# Designing a nanobody against a ribosomal subunit interface protein

The target is the ribosomal subunit interface protein from Mycoplasmatota.

Target sequence: MTSHFETKLAKIMRFDMIDHDNIKAEVVKYEKEDCYTVRLNVSIIKGSVIRSEASAKDVLTAINEVIEKCLDQIRRVKTKHSVKKPNHN

Starting nanobody, numbered sequentially rather than by an antibody scheme: ELQLVESGGGLVQAGGSLTVSCAASGFTFSDYGLGWSRQAPGKERELVAYISRSGSTPYEDTVKGRFTISRDNAKNTLYLQMNSLKPEDTAMYYCARYGFFENARNYWGQGTQVTVSG

In silico complex, binder last:
Amino acid sequence: MTSHFETKLAKIMRFDMIDHDNIKAEVVKYEKEDCYTVRLNVSIIKGSVIRSEASAKDVLTAINEVIEKCLDQIRRVKTKHSVKKPNHN
Amino acid sequence: ELQLVESGGGLVQAGGSLTVSCAASGFTFSDYGLGWSRQAPGKERELVAYISRSGSTPYEDTVKGRFTISRDNAKNTLYLQMNSLKPEDTAMYYCARYGFFENARNYWGQGTQVTVSG
Repeated sequence: MTSHFETKLAKIMRFDMIDHDNIKAEVVKYEKEDCYTVRLNVSIIKGSVIRSEASAKDVLTAINEVIEKCLDQIRRVKTKHSVKKPNHN
Repeated sequence: ELQLVESGGGLVQAGGSLTVSCAASGFTFSDYGLGWSRQAPGKERELVAYISRSGSTPYEDTVKGRFTISRDNAKNTLYLQMNSLKPEDTAMYYCARYGFFENARNYWGQGTQVTVSG
């Protein structure tokens, strides 16, 4: 489990806008529901914390999902750094 | 006790090369992802290169293609080979051991100074 997580985490470690000293993960097994929940908190340098969570019966699946959710949020923050006009909606 | 001891820093001309090393003790070296971070005066510490337990090696964009991180699990040693050095690479370079789970801590050595002139 830890080795799989660290291999997948390498995808996140490539982004220079995140605070690499402030990445925290939690894995919780819910015995009653027979599932795993994985939470991943990644701080943005001079920004907010990206909080991602995924649940699945298989812990490797939950890890894969939480990493992809986190990557999607990182990419969105990265694109928001471009110049934007106010939303008139 | 956990120790990370960097060495190999020095003064080098722009365009030159340098390898820094990190000797690790007090933990099972092969069980952790490791990295090199750097801190220039007046700036925050930033990750330069990371190497996972499985050998995955992400790099910061500005060093990609110039720097190579590697590990020797038999010698408990982490390396950073730096080529085509630029004045902007001048910084204190820190060896880091990362812990990502709630009860884990990140650890850094005392650092080794790399100064690129020219």

All structures and changes in binding described here are computed predictions, not measurements.

1. The first trial pairs G33A in the binder's CDR1 with R53S in CDR2. Neither old residue has assignable contacts, because the starting design cannot be placed reliably on the target. The variant gains greatly in predicted affinity and becomes the incumbent, the design on which further swaps are made. Ala33 packs against target Glu6, while Ser53 hydrogen bonds to the same glutamate through both backbone and side chain. Together they plausibly anchor the binder on this helix, though neither swap can be credited alone.

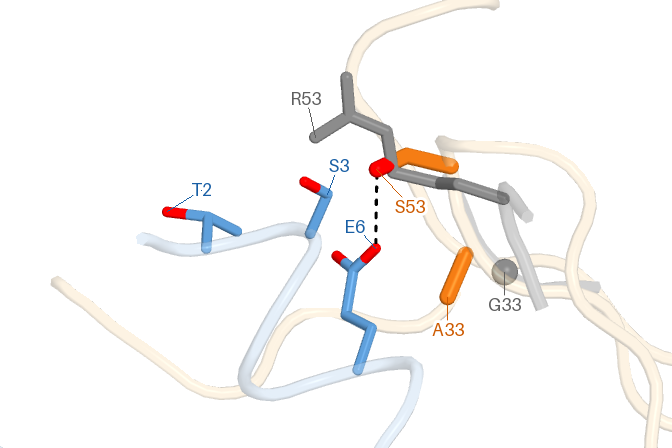
G33A and R53S beside target Thr2, Ser3 and Glu6, with old side chains in gray, new ones in orange and target residues in blue. The close-ups each come from a single predicted structure, whose polar contacts are dashed; some don't hold up in repeat predictions, and the text doesn't count them.

2. Y32G in CDR1 is combined with F100Y in CDR3. Tyr32 only grazes target Glu6, whereas Phe100 lies against Phe5, Glu6, Leu9 and Ile23 and pairs its backbone with Ala25. Predicted binding moves downward, and the incumbent stays. Tyr100 keeps those contacts and binder Ser54 gains a hydrogen bond to target Thr7, but binder Tyr98 leaves target Met13. The added hydroxyl may suit this largely nonpolar patch poorly, or Gly32 may loosen CDR1.

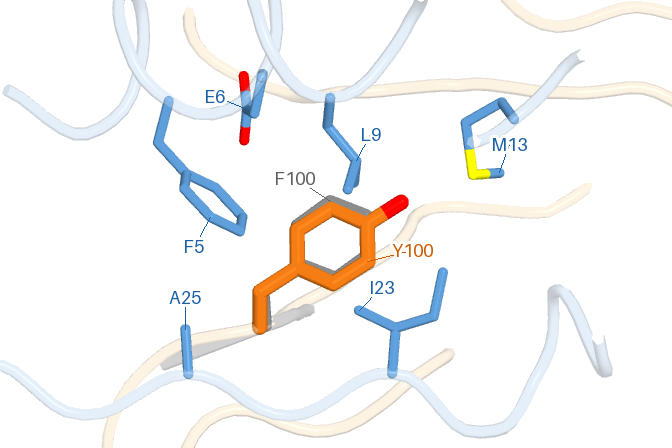
F100Y among target Phe5, Glu6, Leu9, Met13, Ile23 and Ala25.

3. N103G removes a CDR3 side chain that has no lasting contact with the target. The variant shows better predicted binding and becomes the incumbent. Gly103 makes no steady contact either, although binder Ser54 now hydrogen bonds to target Thr7. The benefit is probably indirect: glycine allows backbone angles that other residues find costly, which may help the loop settle.

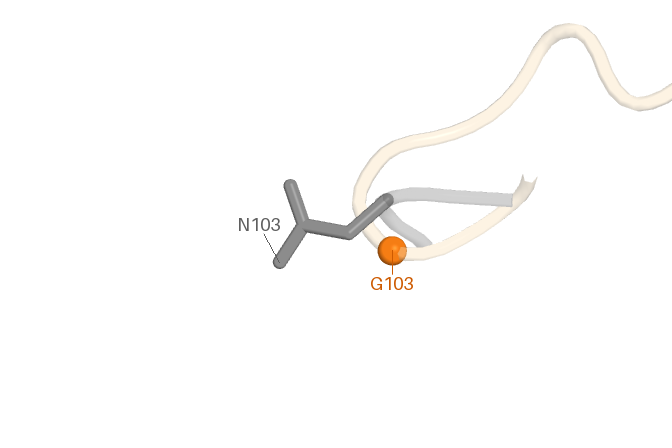
N103G, with no target residue near enough to be drawn.

4. L34M exchanges one nonpolar side chain for another at a CDR1 position with no steady target contact. The predicted outcome is essentially no change in affinity, and Leu34 is retained. Methionine does not engage the target either, and its similar size presumably lets it fill the same space.

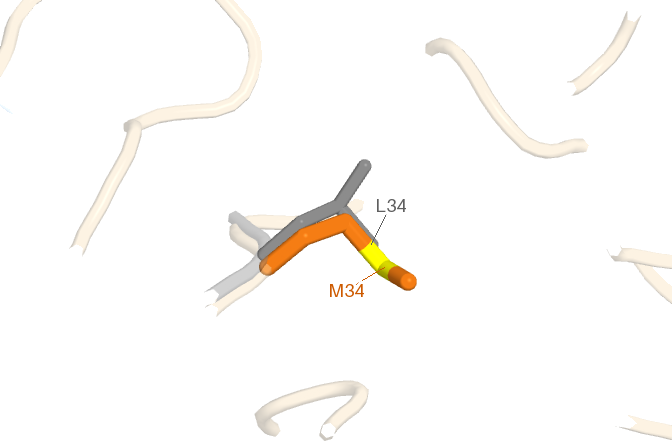
L34M, with no target residue within drawing range.

5. S53K replaces the CDR2 serine whose backbone and hydroxyl both hydrogen bond to target Glu6. The variant is predicted to be a far poorer binder than the incumbent and is dropped. Lys53 rests against target Ser3 and makes neither bond to Glu6, which probably accounts for the loss. Placing a positive charge near a glutamate does not guarantee a salt bridge.

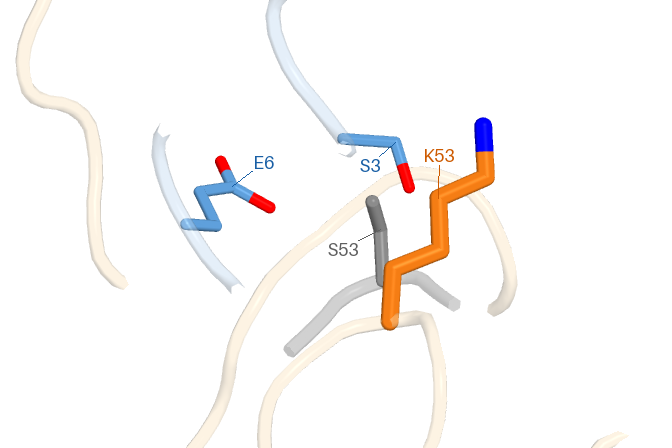
S53K beside target Ser3 and Glu6.

6. Y98L alters a CDR3 residue that packs against target Met13. The computed verdict is strongly detrimental, so Tyr98 stays. With leucine here, the binder no longer has a dependable position on the target. The aromatic ring may support the shape of CDR3 in a way that a branched side chain cannot, quite apart from touching Met13.

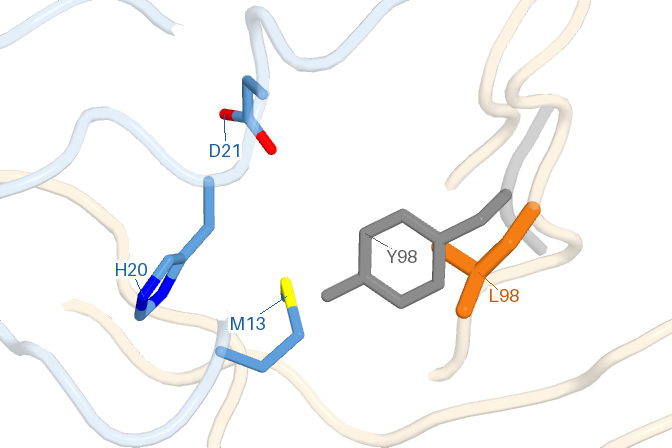
Y98L near target Met13, His20 and Asp21.

7. N106R changes the CDR3 asparagine that hydrogen bonds to the backbone of target Asp21. Predicted affinity falls, and the swap is discarded. Yet Arg106 keeps that bond, packs against Asp21 and forms a salt bridge with it, while binder Tyr59 gains packing against target Arg14. These contacts do not explain the loss. One possibility is that ordering and desolvating arginine costs more than the ion pair returns.

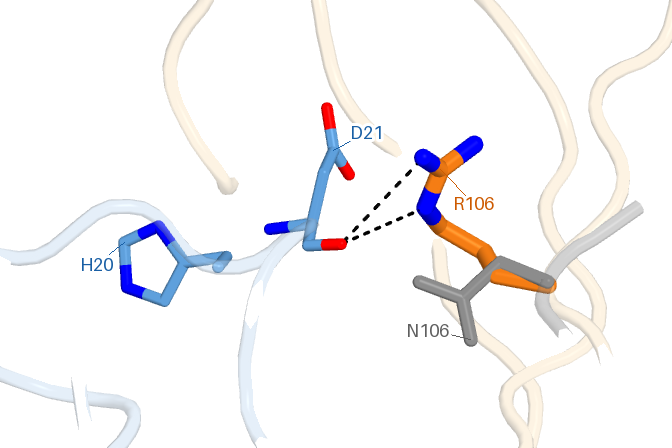
N106R beside target His20 and Asp21.

8. A33K lengthens the CDR1 alanine that, in the incumbent, packs against target Glu6 and hydrogen bonds to it through the backbone. Predicted binding turns sharply downward, and Ala33 is kept. No reliable complex emerges for the variant. The likely difficulty is space, since a site that suits a methyl group may have no room for lysine, however complementary its charge.

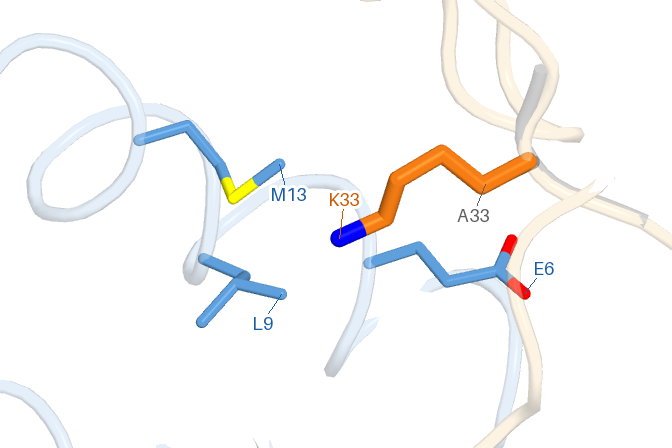
A33K laid onto the earlier design's pose, with target Glu6, Leu9 and Met13.

9. D31Y in CDR1 accompanies F100L in CDR3. Asp31 merely brushes target Glu6, while Phe100 covers Phe5, Glu6, Leu9 and Ile23 and bonds to the Ala25 backbone. The variant shows much poorer predicted binding and is set aside. Its placement is too uncertain to assign contacts. Losing the broad phenyl ring between the target's helix and strand is a plausible cause, but the bulk of Tyr31 could also contribute.

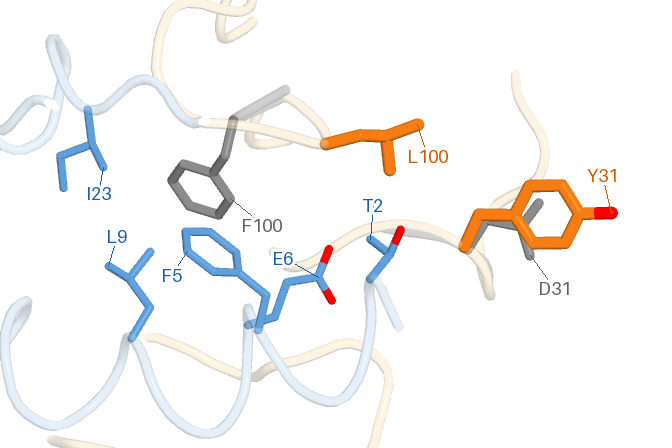
D31Y and F100L laid onto the earlier design's pose, with target Thr2, Phe5, Glu6, Leu9 and Ile23.

10. F101Y adds a hydroxyl to the CDR3 ring that nestles among target Met1, Thr2, Phe5, Ala25 and Val27. The predicted outcome is a large loss of affinity, so Phe101 remains. Tyr101 retains only the Thr2 contact, and binder Ser54 loses its bond to target Thr7. New contacts from binder Tyr59 to target Arg14 and from binder Gly99 to target Lys24 do not compensate. This mostly hydrophobic pocket apparently cannot accept the longer, polar-tipped side chain.

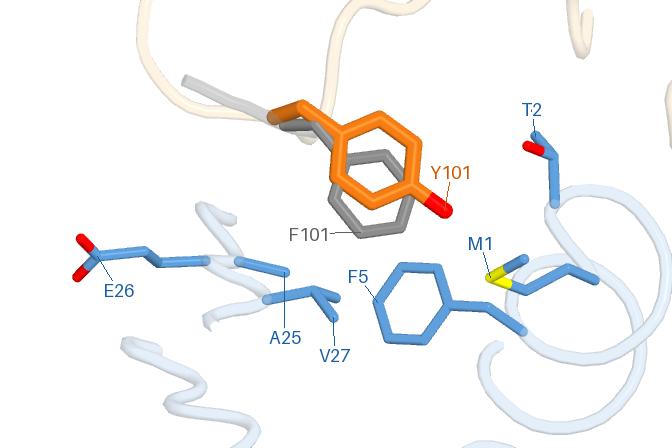
F101Y among target Met1, Thr2, Phe5, Ala25, Glu26 and Val27.

11. Y50L and S53N both fall in CDR2. Tyr50 hydrogen bonds to the backbone of target Glu6 and lies against Ala10 and Met13, while Ser53 also bonds to Glu6. The variant is expected to bind far more poorly than the incumbent and is not kept. It finds no convincing position on the target. Leucine cannot supply tyrosine's side-chain hydrogen bond, and asparagine may miss serine's geometry, so either swap or both could be responsible.

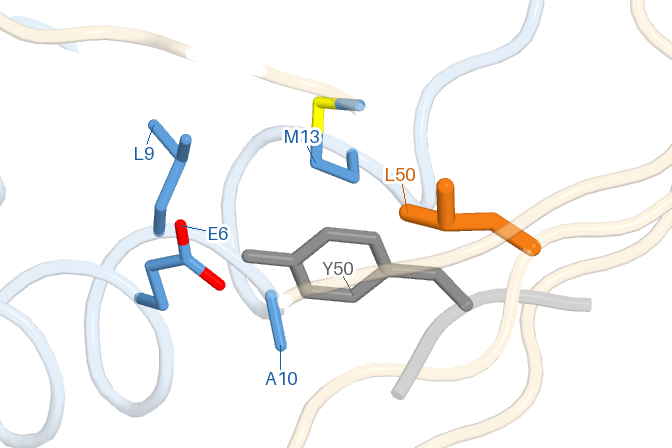
Y50L beside target Glu6, Leu9, Ala10 and Met13.

12. A104G trims a CDR3 residue in marginal contact with target Lys24. The computed verdict is beneficial, and the variant becomes the incumbent. Gly104 lightly skims target Asp21, Ile23 and Lys24, and binder Glu102 no longer sits close to target Glu26. Relief of that like-charge repulsion, through a more pliable loop, may explain the gain. It comes even though binder Ser54 and Tyr98 lose their respective contacts with target Thr7 and Met13.

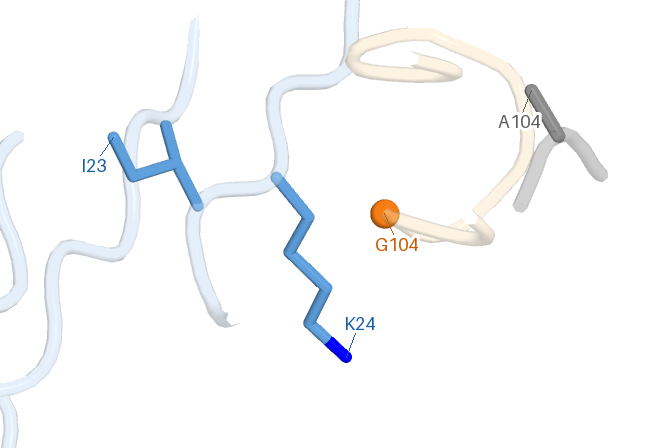
A104G near target Ile23 and Lys24, with the old binder laid onto the new pose.

13. G104Y puts a large ring on the glycine that skims target Asp21, Ile23 and Lys24. The variant loses predicted affinity, and Gly104 stays. Tyr104 grazes only Lys24. Binder Tyr98 regains target Met13, but binder Glu102 again approaches target Glu26, and binder Ser56 loses its hydrogen bond to target Thr7. The acidic pair appears with both alanine and tyrosine, suggesting that a side chain here favors a less suitable loop shape.

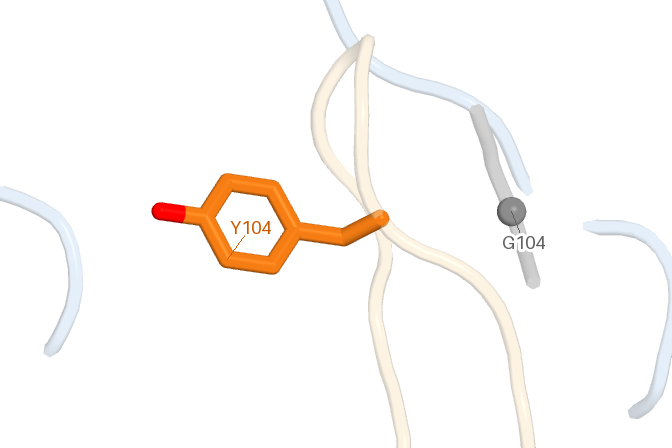
G104Y with the old binder laid onto the new pose and no target residue close enough to draw.

14. S52R and P58Q change CDR2 together. Ser52 sits against target Glu6, and Pro58 against Thr7 and Ala10. Predicted binding moves steeply downward, and both swaps are dropped. Arg52 still packs against Glu6 without forming a salt bridge, while Gln58 trades proline's packing for a bond to the Ala10 backbone. Binder Tyr50 and Ser56 lose their hydrogen bonds to the target, and Phe100 loses touch with target Glu6. The larger side chains probably disturb the fit along the helix.

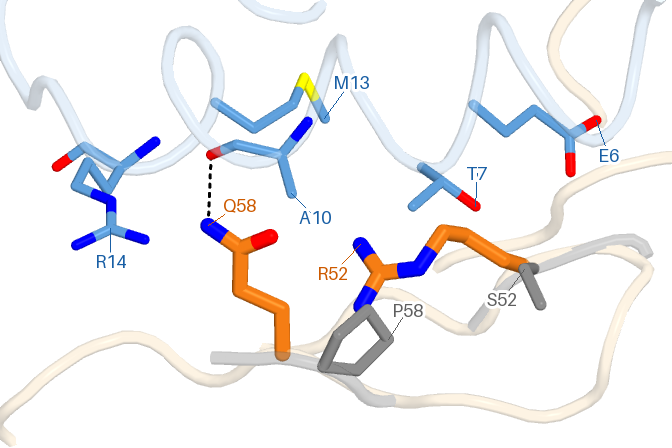
S52R and P58Q with target Glu6, Thr7, Ala10, Met13 and Arg14, the old binder laid onto the new pose.

15. P58T changes only the proline that rests on target Thr7 and Ala10. The variant shows poorer predicted binding, so Pro58 is retained. Thr58 packs against target Met13 instead, and the hydrogen bond to Thr7 passes from binder Ser56 to Ser54. Binder Glu102 gains a backbone bond with target Ala25 but also nears Glu26. Changes this widespread suggest that the rigid proline helps set how the whole binder sits.

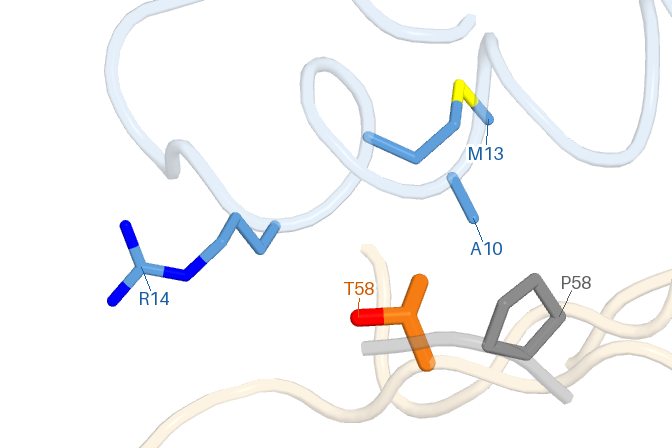
P58T near target Ala10, Met13 and Arg14, with the old binder laid onto the new pose.

16. Y59L in CDR2 is paired with F101V in CDR3. Tyr59 meets target Arg14 through packing and a backbone hydrogen bond, and Phe101 contacts target Met1, Thr2, Phe5, Ala25 and Val27. The predicted outcome is a large loss of affinity, leaving the incumbent in place. Leu59 touches Ala10 and Arg14, while Val101 reaches only Phe5 and Ala25. Binder Phe100 also loses target Phe5 and Glu6 and picks up Met13. Valine probably underfills the pocket, although its effect is not isolated.

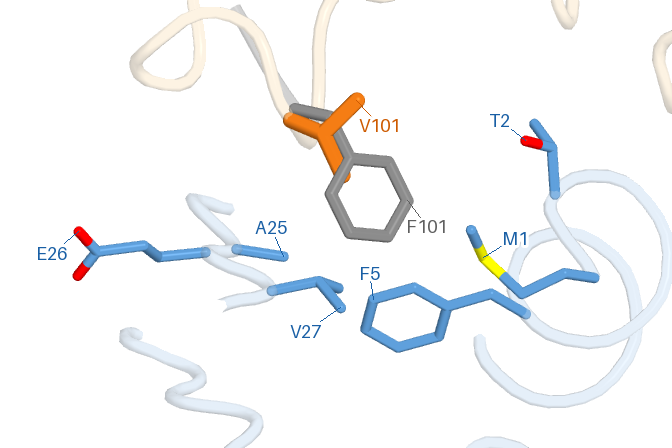
F101V among target Met1, Thr2, Phe5, Ala25, Glu26 and Val27.

17. Y59N alone replaces the tyrosine that packs against and bonds to target Arg14. The variant is predicted to be on par with the incumbent, which is kept. Asn59 has no persistent target contact, so the interactions of Tyr59 appear to contribute little. This also points toward F101V as the more damaging swap in trial 16.

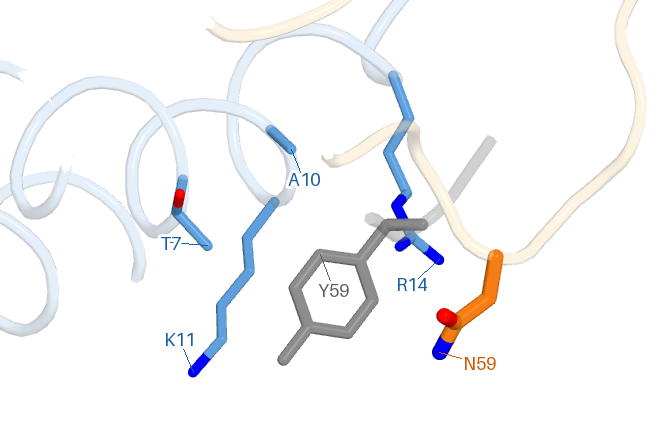
Y59N near target Thr7, Ala10, Lys11 and Arg14.

18. S53R and Y59W replace the CDR2 serine bonded to target Glu6 and the tyrosine lying against target Arg14. The computed verdict is inconsequential, and neither swap is adopted. Arg53 keeps the backbone bond to Glu6, forms a salt bridge with it and packs against Thr2, Ser3 and Glu6. Trp59 packs against Arg14, and binder Ser56 gains packing against target Thr7. Unlike lysine, arginine preserves the hold on Glu6, which may be why it is tolerated. Since Arg53 is the starting residue, G33A may be the more important swap in trial 1, though the other differences prevent a firm conclusion.

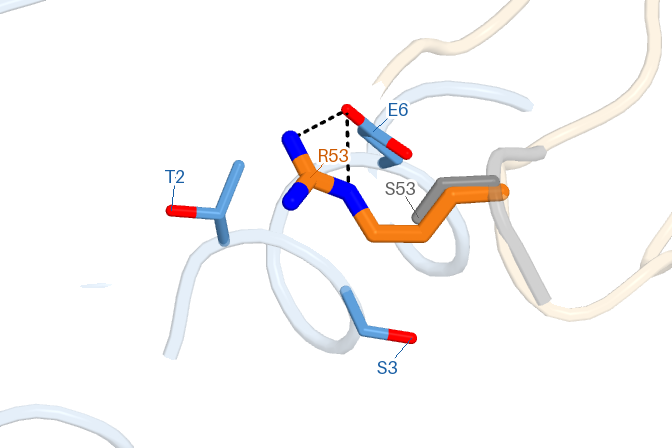
S53R beside target Thr2, Ser3 and Glu6.

The best design overall is the incumbent from trial 12, carrying G33A, R53S, N103G and A104G. It has a confidently modelled interface and is predicted to bind far better than the starting design.

Final sequence: ELQLVESGGGLVQAGGSLTVSCAASGFTFSDYALGWSRQAPGKERELVAYISSSGSTPYEDTVKGRFTISRDNAKNTLYLQMNSLKPEDTAMYYCARYGFFEGGRNYWGQGTQVTVSG

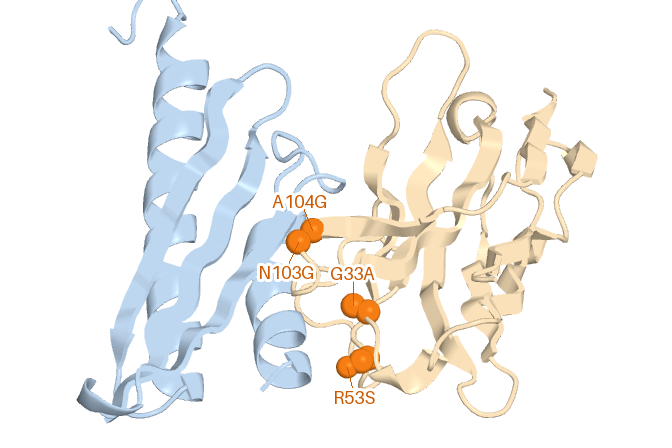
The final complex, with the target in pale blue, the binder in pale orange and side chains that differ from the start as orange spheres.

The predictions favor a binder that surrounds target Glu6 and fills the nonpolar surface between the target's helix and strand. Around Glu6, they favor a small Ala33, a compact Ser52, the ring and hydroxyl of Tyr50, and a residue at 53 that keeps bonding to the glutamate, as serine and arginine do. Binder Pro58 rests on the same helix, and Ser54 and Ser56 hydrogen bond to target Ser3 and Thr7. The framework also takes part, though it is untested: Leu47 packs against target Met13 and His20, Asp61 forms a salt bridge with target Arg14, and Trp108 lies against target Asp21.

In CDR3, the predictions favor phenylalanine at 100 and 101, most clearly at 101, along with tyrosine at 98, asparagine at 106, and glycine at 103 and 104, where loop freedom seems to matter more than contact. Positions 34 and 59 show some tolerance. The changes to avoid are lysine at 33 or 53, hydroxylated or smaller replacements for the two phenylalanines, loss of Pro58, and loop shapes that bring binder Glu102 close to target Glu26.